Nanobody designs against a Clostridium DUF2750 domain-containing protein

Target, the DUF2750 domain-containing protein: MQLDEYSMIFSKMLYSAFPEFEQYQQIREYSGLNEAYLIIEIPSPSNKDNVLWISTCDEEITVGFDWYHTHFGYSETDEEDFKIAIDHIREILEEKIAIVIIKKNDSWVRSSIIRDKDLPLLNEDETLDLKSWNGTYFN

Starting nanobody, numbered sequentially along the chain: EVQLVESGGGLVQPGGSLRLSCVGSGRTFRILITGWYRQAPGQEPEFLARIWSSGIINYADSVKGRFTISRDLAKSTVYLQMDYLKPEDTAVYYCNALEVTEDEPAWGQGTQVTVSS

Modelled complex:
């Protein structure tokens, strides 16, 4: 079983940018087909429960960190999509973005991403948790 | 589109155990994360546990040591073993699954767990 062409091409660009990612490669078979797509899941060094993940399923790049995720597949060429996805992964690793979780009475309510350290407004009795790759987004 | 069906709920006495099952069907090869949640009436849903496709497992602090998530990939089934049950564990228990291509997870219909003497 082997990666489909889309996934193979992306993986070469990905591992050129982040050679250490190859050790986390999973190959996931499309049911009933002799082709597979790429999954990568990497626990954060600051908290192993926070996972960076990447998928190439259905010729779309998905990049996520914990429950946050976004999709790339809408540029004029696959190469442009791949570069944009890799840049987004770099933003996560470099802590240009973080995940904000809003809780009320210690229960999860909602979440979002932040850039430029602009915290969202909180409603009454809400608290904020922040997740980032190294745990140092505001440092 | 993945469909999920929970089972294994019921009435149990305090200190007892139950094992919940979440059976997936459809394009299950797309599932990245399967999770267990519970909701008591009038409360927000509470995360309990999740298992990633690589086998990474996360637990909520409230259930560590009492609940265990596991899976059988051949049966497309994820389990939640619940031990030392307390009346405050009474809720409807849901599984969900995030497919890598989707923005939102798919949810099961839920199974009732009641812990009462």
């Amino acid at each position: 079983m082997q990666l489909d062409e889309y996934s193979m091409i992306f993986s070469k660009m990905l591992y050129s940018a982040f050679p250490e990612f190859e050790q986390y490669q999973q190959i996931r078979e499309y049911s009933g087909l002799n082709e597979a797509y790429l999954i990568i899941e990497i626990p954060s060094p600051s908290n192993k429960d926070n996972v960076l993940w990447i998928s190439t399923c259905d010729e779309e790049i998905t990049v996520g960190f914990d429950w946050y995720h976004t999709h790339f597949g809408y540029s004029e060429t696959d190469e442009e999509d791949f570069k944009i996805a890799i840049d987004h992964i770099r933003e996560i690793l470099e802590e240009k973005i973080a995940i904000v979780i809003i809780k009320k009475n210690d229960s999860w309510v909602r979440s979002s991403i932040i850039r430029d350290k602009d915290l969202p407004l909180l409603n009454e009795d809400e608290t904020l948790d922040l997740k980032s790759w190294n745990g140092t987004y505001f440092n | 589109e993945v469909q999920l069906v929970e089972s294994g709920g019921g009435l149990v006495q305090p200190g007892g155990s139950l094992r919940l099952s979440c059976v997936g069907s459809g394009r299950t090869f797309r599932i990245l994360i399967t999770g267990w949640y519970r909701q008591a009436p009038g409360q927000e849903p509470e995360f309990l546990a999740r298992i990633w496709s690589s086998g990474i497992i996360n637990y909520a602090d409230s259930v560590k040591g009492r609940f265990t998530i596991s899976r059988d990939l051949a049966k497309s089934t994820v389990y939640l073993q619940m031990d030392y049950l307390k009346p405050e564990d009474t809720a409807v228990y849901y599984c969900n699954a995030l497919e890598v291509t989707e923005d939102e997870p798919a949810w099961g219909q839920g199974t009732q767990v009641t812990v009462s003497s």

Every structure and outcome here reflects how a prediction model sees the interface, and none comes from the lab.

Design 1. With p.Ser53Asn in CDR2 and p.Val100Pro and p.Glu104His in CDR3, the nanobody is more likely to bind, by the model, and becomes the reference. Asn53 gives up serine's side-chain hydrogen bond to target Glu41 but reaches Gln26 and Ile39 while still bonding to Arg28. Pro100 rests on target Ser55 and Cys57 as valine did, adding a backbone bond to His71. Position 104 makes no lasting contact either way, and no single swap can be credited.

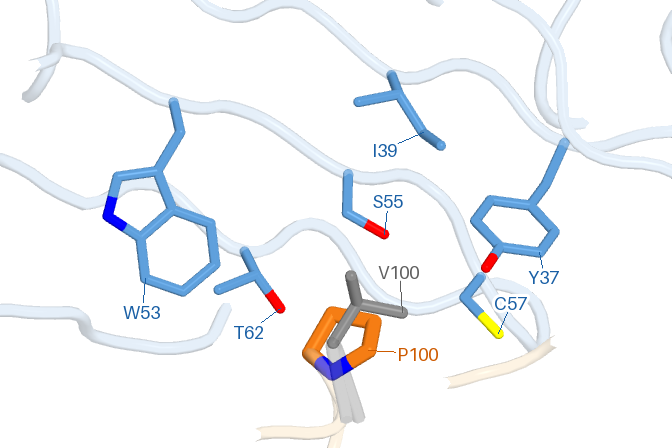
The p.Val100Pro swap, with the old side chain gray, the new one orange, and target residues including Ser55, Cys57 and Thr62 blue. Dashes in these pictures mark polar contacts in a single prediction; a bond that most other predictions lack is treated as absent in the text.

Design 2. Combining p.Phe29Met (CDR1), p.Trp52Tyr (CDR2) and p.Glu102Asp (CDR3) is predicted to diminish binding sharply. Met29 loses phenylalanine's packing against target Tyr30 and Ser31 and its backbone bond to Tyr37. The smaller ring of Tyr52 no longer reaches target Trp53. These losses seem to outweigh Asp102's added backbone bond to target His71.

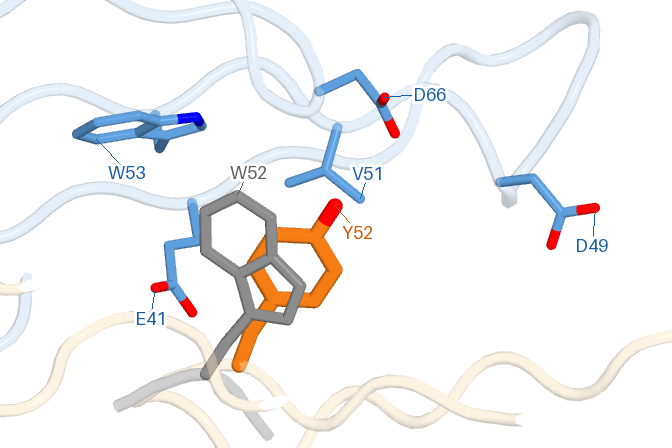
The p.Trp52Tyr swap beside target Glu41, Val51 and Trp53.

Design 3. The swaps p.Arg30Asn, p.Asn53Tyr and p.Asn58Leu score as far inferior to the reference. Each removes a polar interaction with the target: the salt bridge from position 30 to Asp58, the hydrogen bonds from 53 to Gln26 and Arg28, and the hydrogen bond from 58 to Asp49. The new side chains still touch the target, but packing appears a poor substitute.

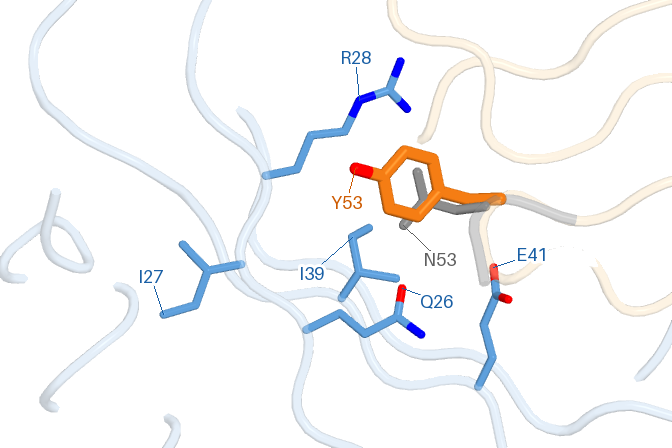
The p.Asn53Tyr swap among target Gln26, Arg28, Ile39 and Glu41.

Design 4. Carrying p.Ser54Ile, p.Ile57Gly and p.Pro100His, the nanobody is much less likely to bind, by the model, which cannot place it reliably. Isoleucine lacks the hydroxyl that Ser54 offers target Glu41, glycine may loosen CDR2, and histidine may crowd proline's seat on target Ser55 and Cys57.

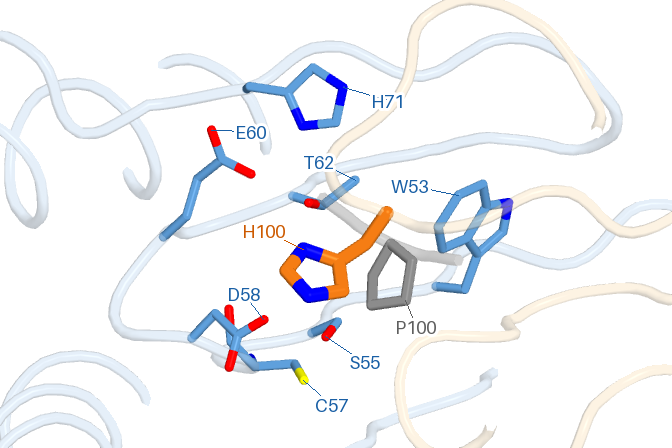
The p.Pro100His swap near target Ser55, Cys57, Thr62 and His71.

Design 5. Three CDR2 swaps, p.Asn53Asp, p.Ile57Leu and p.Asn58Asp, are predicted to diminish binding greatly, and no dependable complex emerges. Ile57 only grazes the target. The two asparagines, however, sit beside target Glu41 and Asp49, so turning them into acids plausibly brings repulsion.

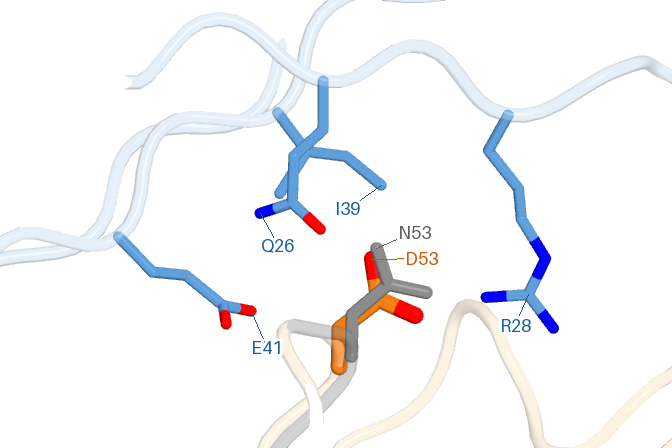
The p.Asn53Asp swap, laid onto the earlier design's pose, with target Gln26, Arg28 and Glu41.

Design 6. Together, p.Phe29Ser, p.Glu102Thr and p.Asp103Gln are far inferior by the score. Ser29 retains only the backbone bond to target Arg28, and Gln103 loses aspartate's hydrogen bond to target His71. Thr102 preserves the backbone bond to target His69, so the other two swaps are the likelier causes.

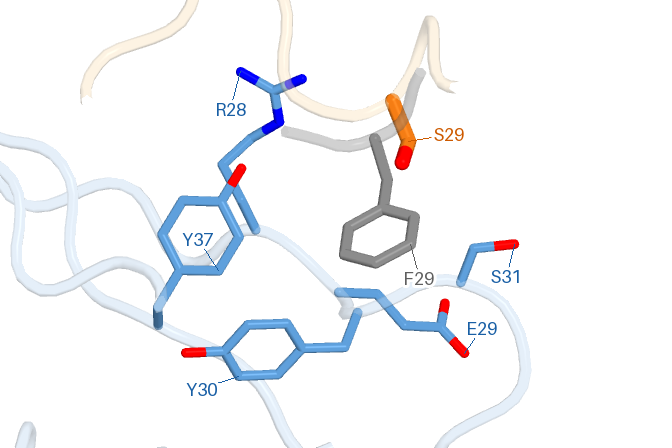
The p.Phe29Ser swap beside target Arg28, Tyr30, Ser31 and Tyr37.

Design 7. On its own, p.Asn58Ile makes binding much less likely, by the model. Isoleucine still lies against target Asp49 but cannot donate a hydrogen bond to it, and farther off, binder Pro100 loses its bond to target His71. This isolated swap suggests that the amide at 58 matters, and may account for much of design 3's drop.

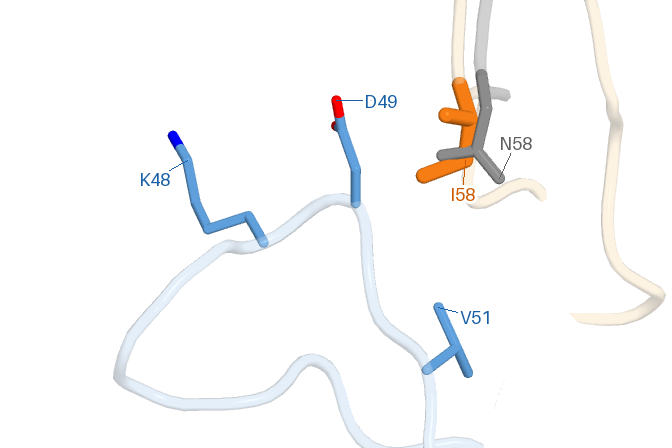
The p.Asn58Ile swap next to target Lys48, Asp49 and Val51.

Design 8. The set p.Phe29Ile, p.Arg50Tyr and p.Asn58His is predicted to diminish binding severely, leaving the binder's position unresolved. In the reference, Arg50 of CDR2 forms a salt bridge with target Asp66, which neutral tyrosine cannot replace. Asn58's amide and Phe29's ring go too, so the blame cannot be assigned.

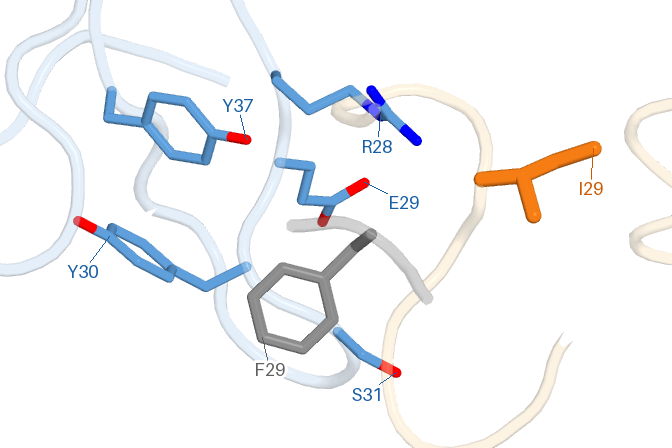
The p.Phe29Ile swap, overlaid on the earlier design's pose, with target Arg28, Tyr30 and Tyr37.

Design 9. The single CDR1 swap p.Ile33Met is inferior by the score. Ile33 leans on target Trp53, whereas methionine finds no steady partner, and binder Leu98 also slips off target His69. A compact, branched side chain probably holds this patch better than a flexible one.

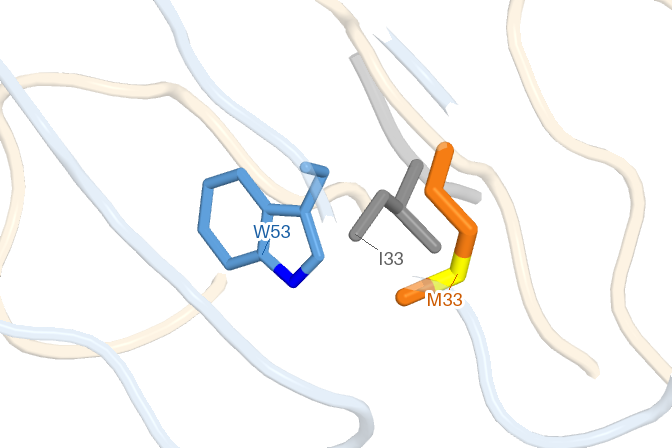
The p.Ile33Met swap beside target Trp53.

Design 10. With p.Trp52Phe, p.Asn53Ser and p.Pro100Val, the design is less likely to bind, by the model. Phe52 keeps tryptophan's contacts with target Glu41, Val51 and Trp53. The other two swaps restore starting residues and surrender bonds to target Gln26 and His71, hinting that one or both drove the gain in design 1.

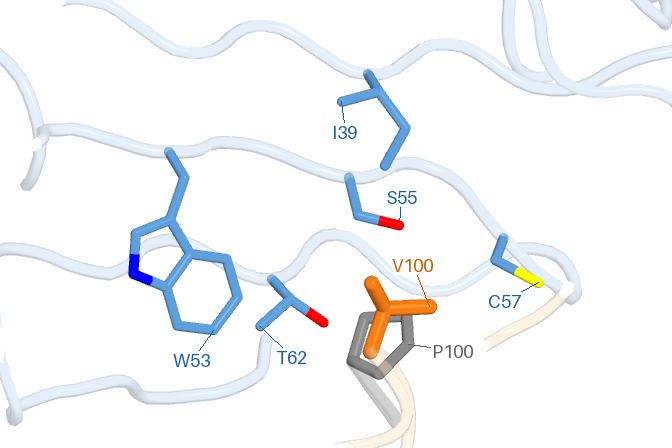
The p.Pro100Val swap near target Ser55, Cys57 and Thr62.

Design 11. Introducing p.Arg50Tyr, p.Ile57Asn and p.Thr101His gives a far inferior score and no trustworthy placement. As in design 8, the arginine that pairs with target Asp66 is missing, making it a shared suspect. Histidine may also fit poorly where Thr101 meets target Cys57 and Glu60.

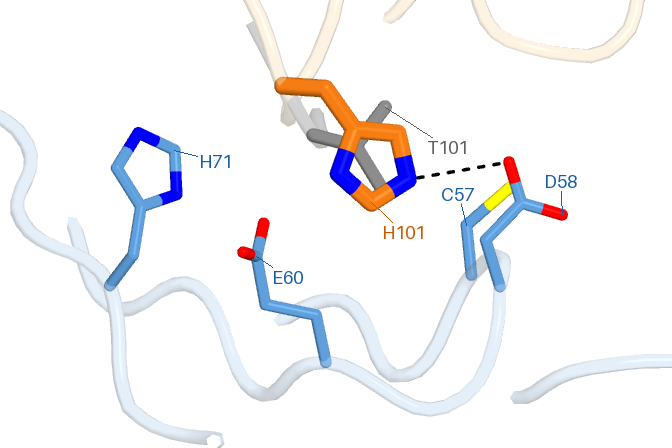
The p.Thr101His swap among target Cys57, Asp58 and Glu60.

Design 12. The lone swap p.Phe29Asp is predicted to boost binding, and this design becomes the reference. Asp29 keeps the backbone bonds to target Arg28 and Tyr37 and adds a hydrogen bond to the backbone of target Ser31, while binder Arg30 takes over packing against target Tyr30. The ring thus seems dispensable when a short carboxylate can accept a bond from that loop.

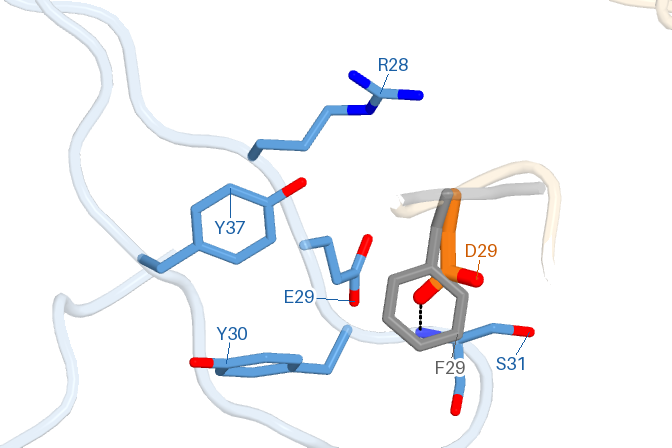
The p.Phe29Asp swap with target Arg28, Tyr30, Ser31 and Tyr37.

Design 13. Against the new reference, p.Asp29Tyr, p.Leu32Asp and p.Asn58Asp make binding far less likely, by the model, which settles on no clear arrangement. Tyr29 removes the carboxylate just gained. Asp32 would put charge where leucine covers hydrophobic target Ile39 and Trp53, and the acid at 58 would again face target Asp49.

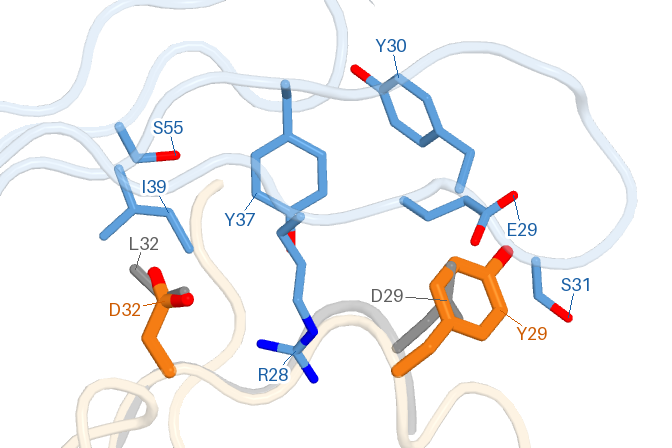
The p.Leu32Asp and p.Asp29Tyr swaps, laid onto the earlier design's pose, with target Ser31, Tyr37 and Ile39.

Design 14. The combination of p.Asp29Glu, p.Asn58Tyr and p.Tyr59Asn is predicted to diminish binding heavily. Glu29 keeps the charge but loses the bonds to target Ser31 and Tyr37, suggesting that length matters. Tyr58 touches target Asp49 without hydrogen bonding, like leucine and isoleucine before it. Position 59 has no stable target contact before or after.

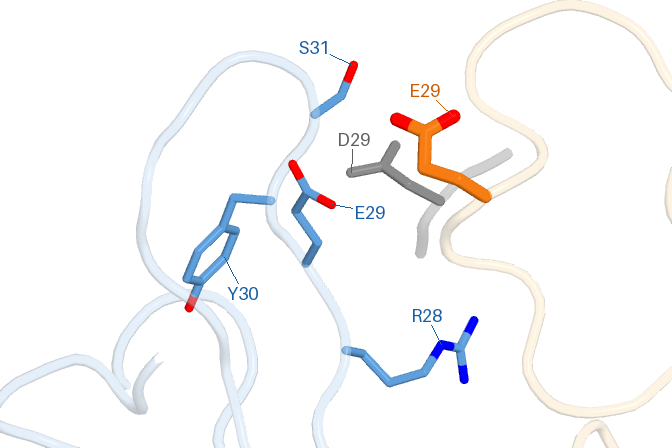
The p.Asp29Glu swap beside target Arg28, Tyr30 and Ser31.

Design 15. Taken alone, p.Asn53Asp is far inferior by the score. Aspartate gains a salt bridge to target Arg28 but sits close to the like charge of Glu41 and loses the bonds to Gln26 and the Glu41 backbone. Several CDR1 backbone bonds also disappear. Between oppositely charged target residues, a neutral amide that both donates and accepts hydrogen bonds appears to fit better.

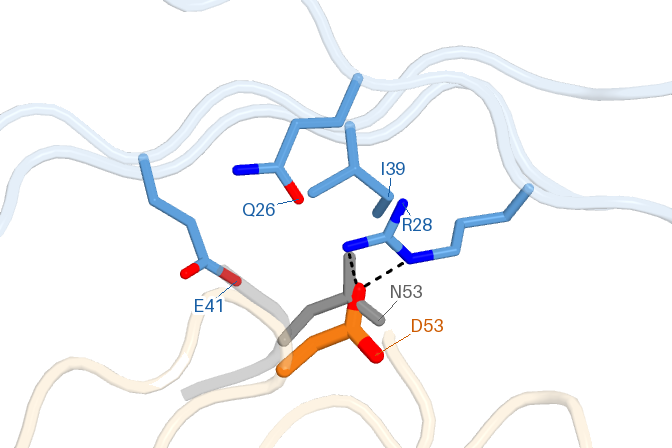
The p.Asn53Asp swap among target Gln26, Arg28, Ile39 and Glu41.

The best overall is design 12, carrying p.Phe29Asp, p.Ser53Asn, p.Val100Pro and p.Glu104His. It is far more likely to bind than the starting nanobody, by the model, and its predicted interface is confident.

Final sequence: EVQLVESGGGLVQPGGSLRLSCVGSGRTDRILITGWYRQAPGQEPEFLARIWNSGIINYADSVKGRFTISRDLAKSTVYLQMDYLKPEDTAVYYCNALEPTEDHPAWGQGTQVTVSS

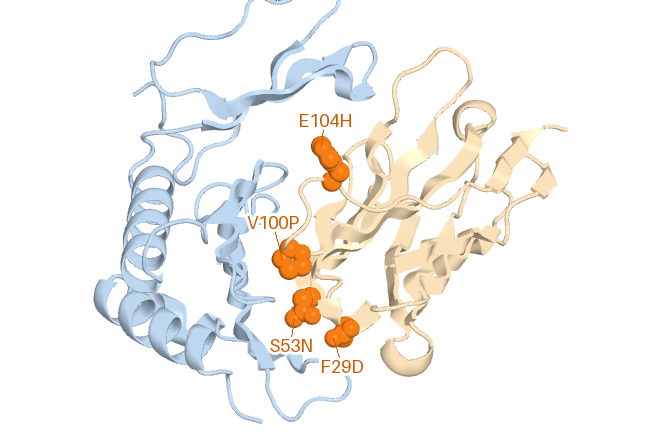
The whole final complex, with the target pale blue, the binder pale orange, and side chains that differ from the start as orange spheres.

The predictions favor a binder that covers the target's hydrophobic strand residues and matches the polar groups around them. Binder Leu32, Ile33, Trp52, Ile56 and Leu98 cover the patch around target Ile39, Val51 and Trp53, with Pro100 on Ser55 and Cys57. Single swaps give the firmest polar preferences: aspartate at 29 for target Ser31, asparagine at 53 for Gln26 and Arg28, and asparagine at 58 for Asp49. Evidence from combined swaps supports keeping Arg30 and Arg50 for target Asp58 and Asp66, Ser54 for Glu41, and Asp103 for His71. The model disfavors acids facing target Glu41 or Asp49, methionine at binder position 33, and side chains that trade these hydrogen bonds for packing alone.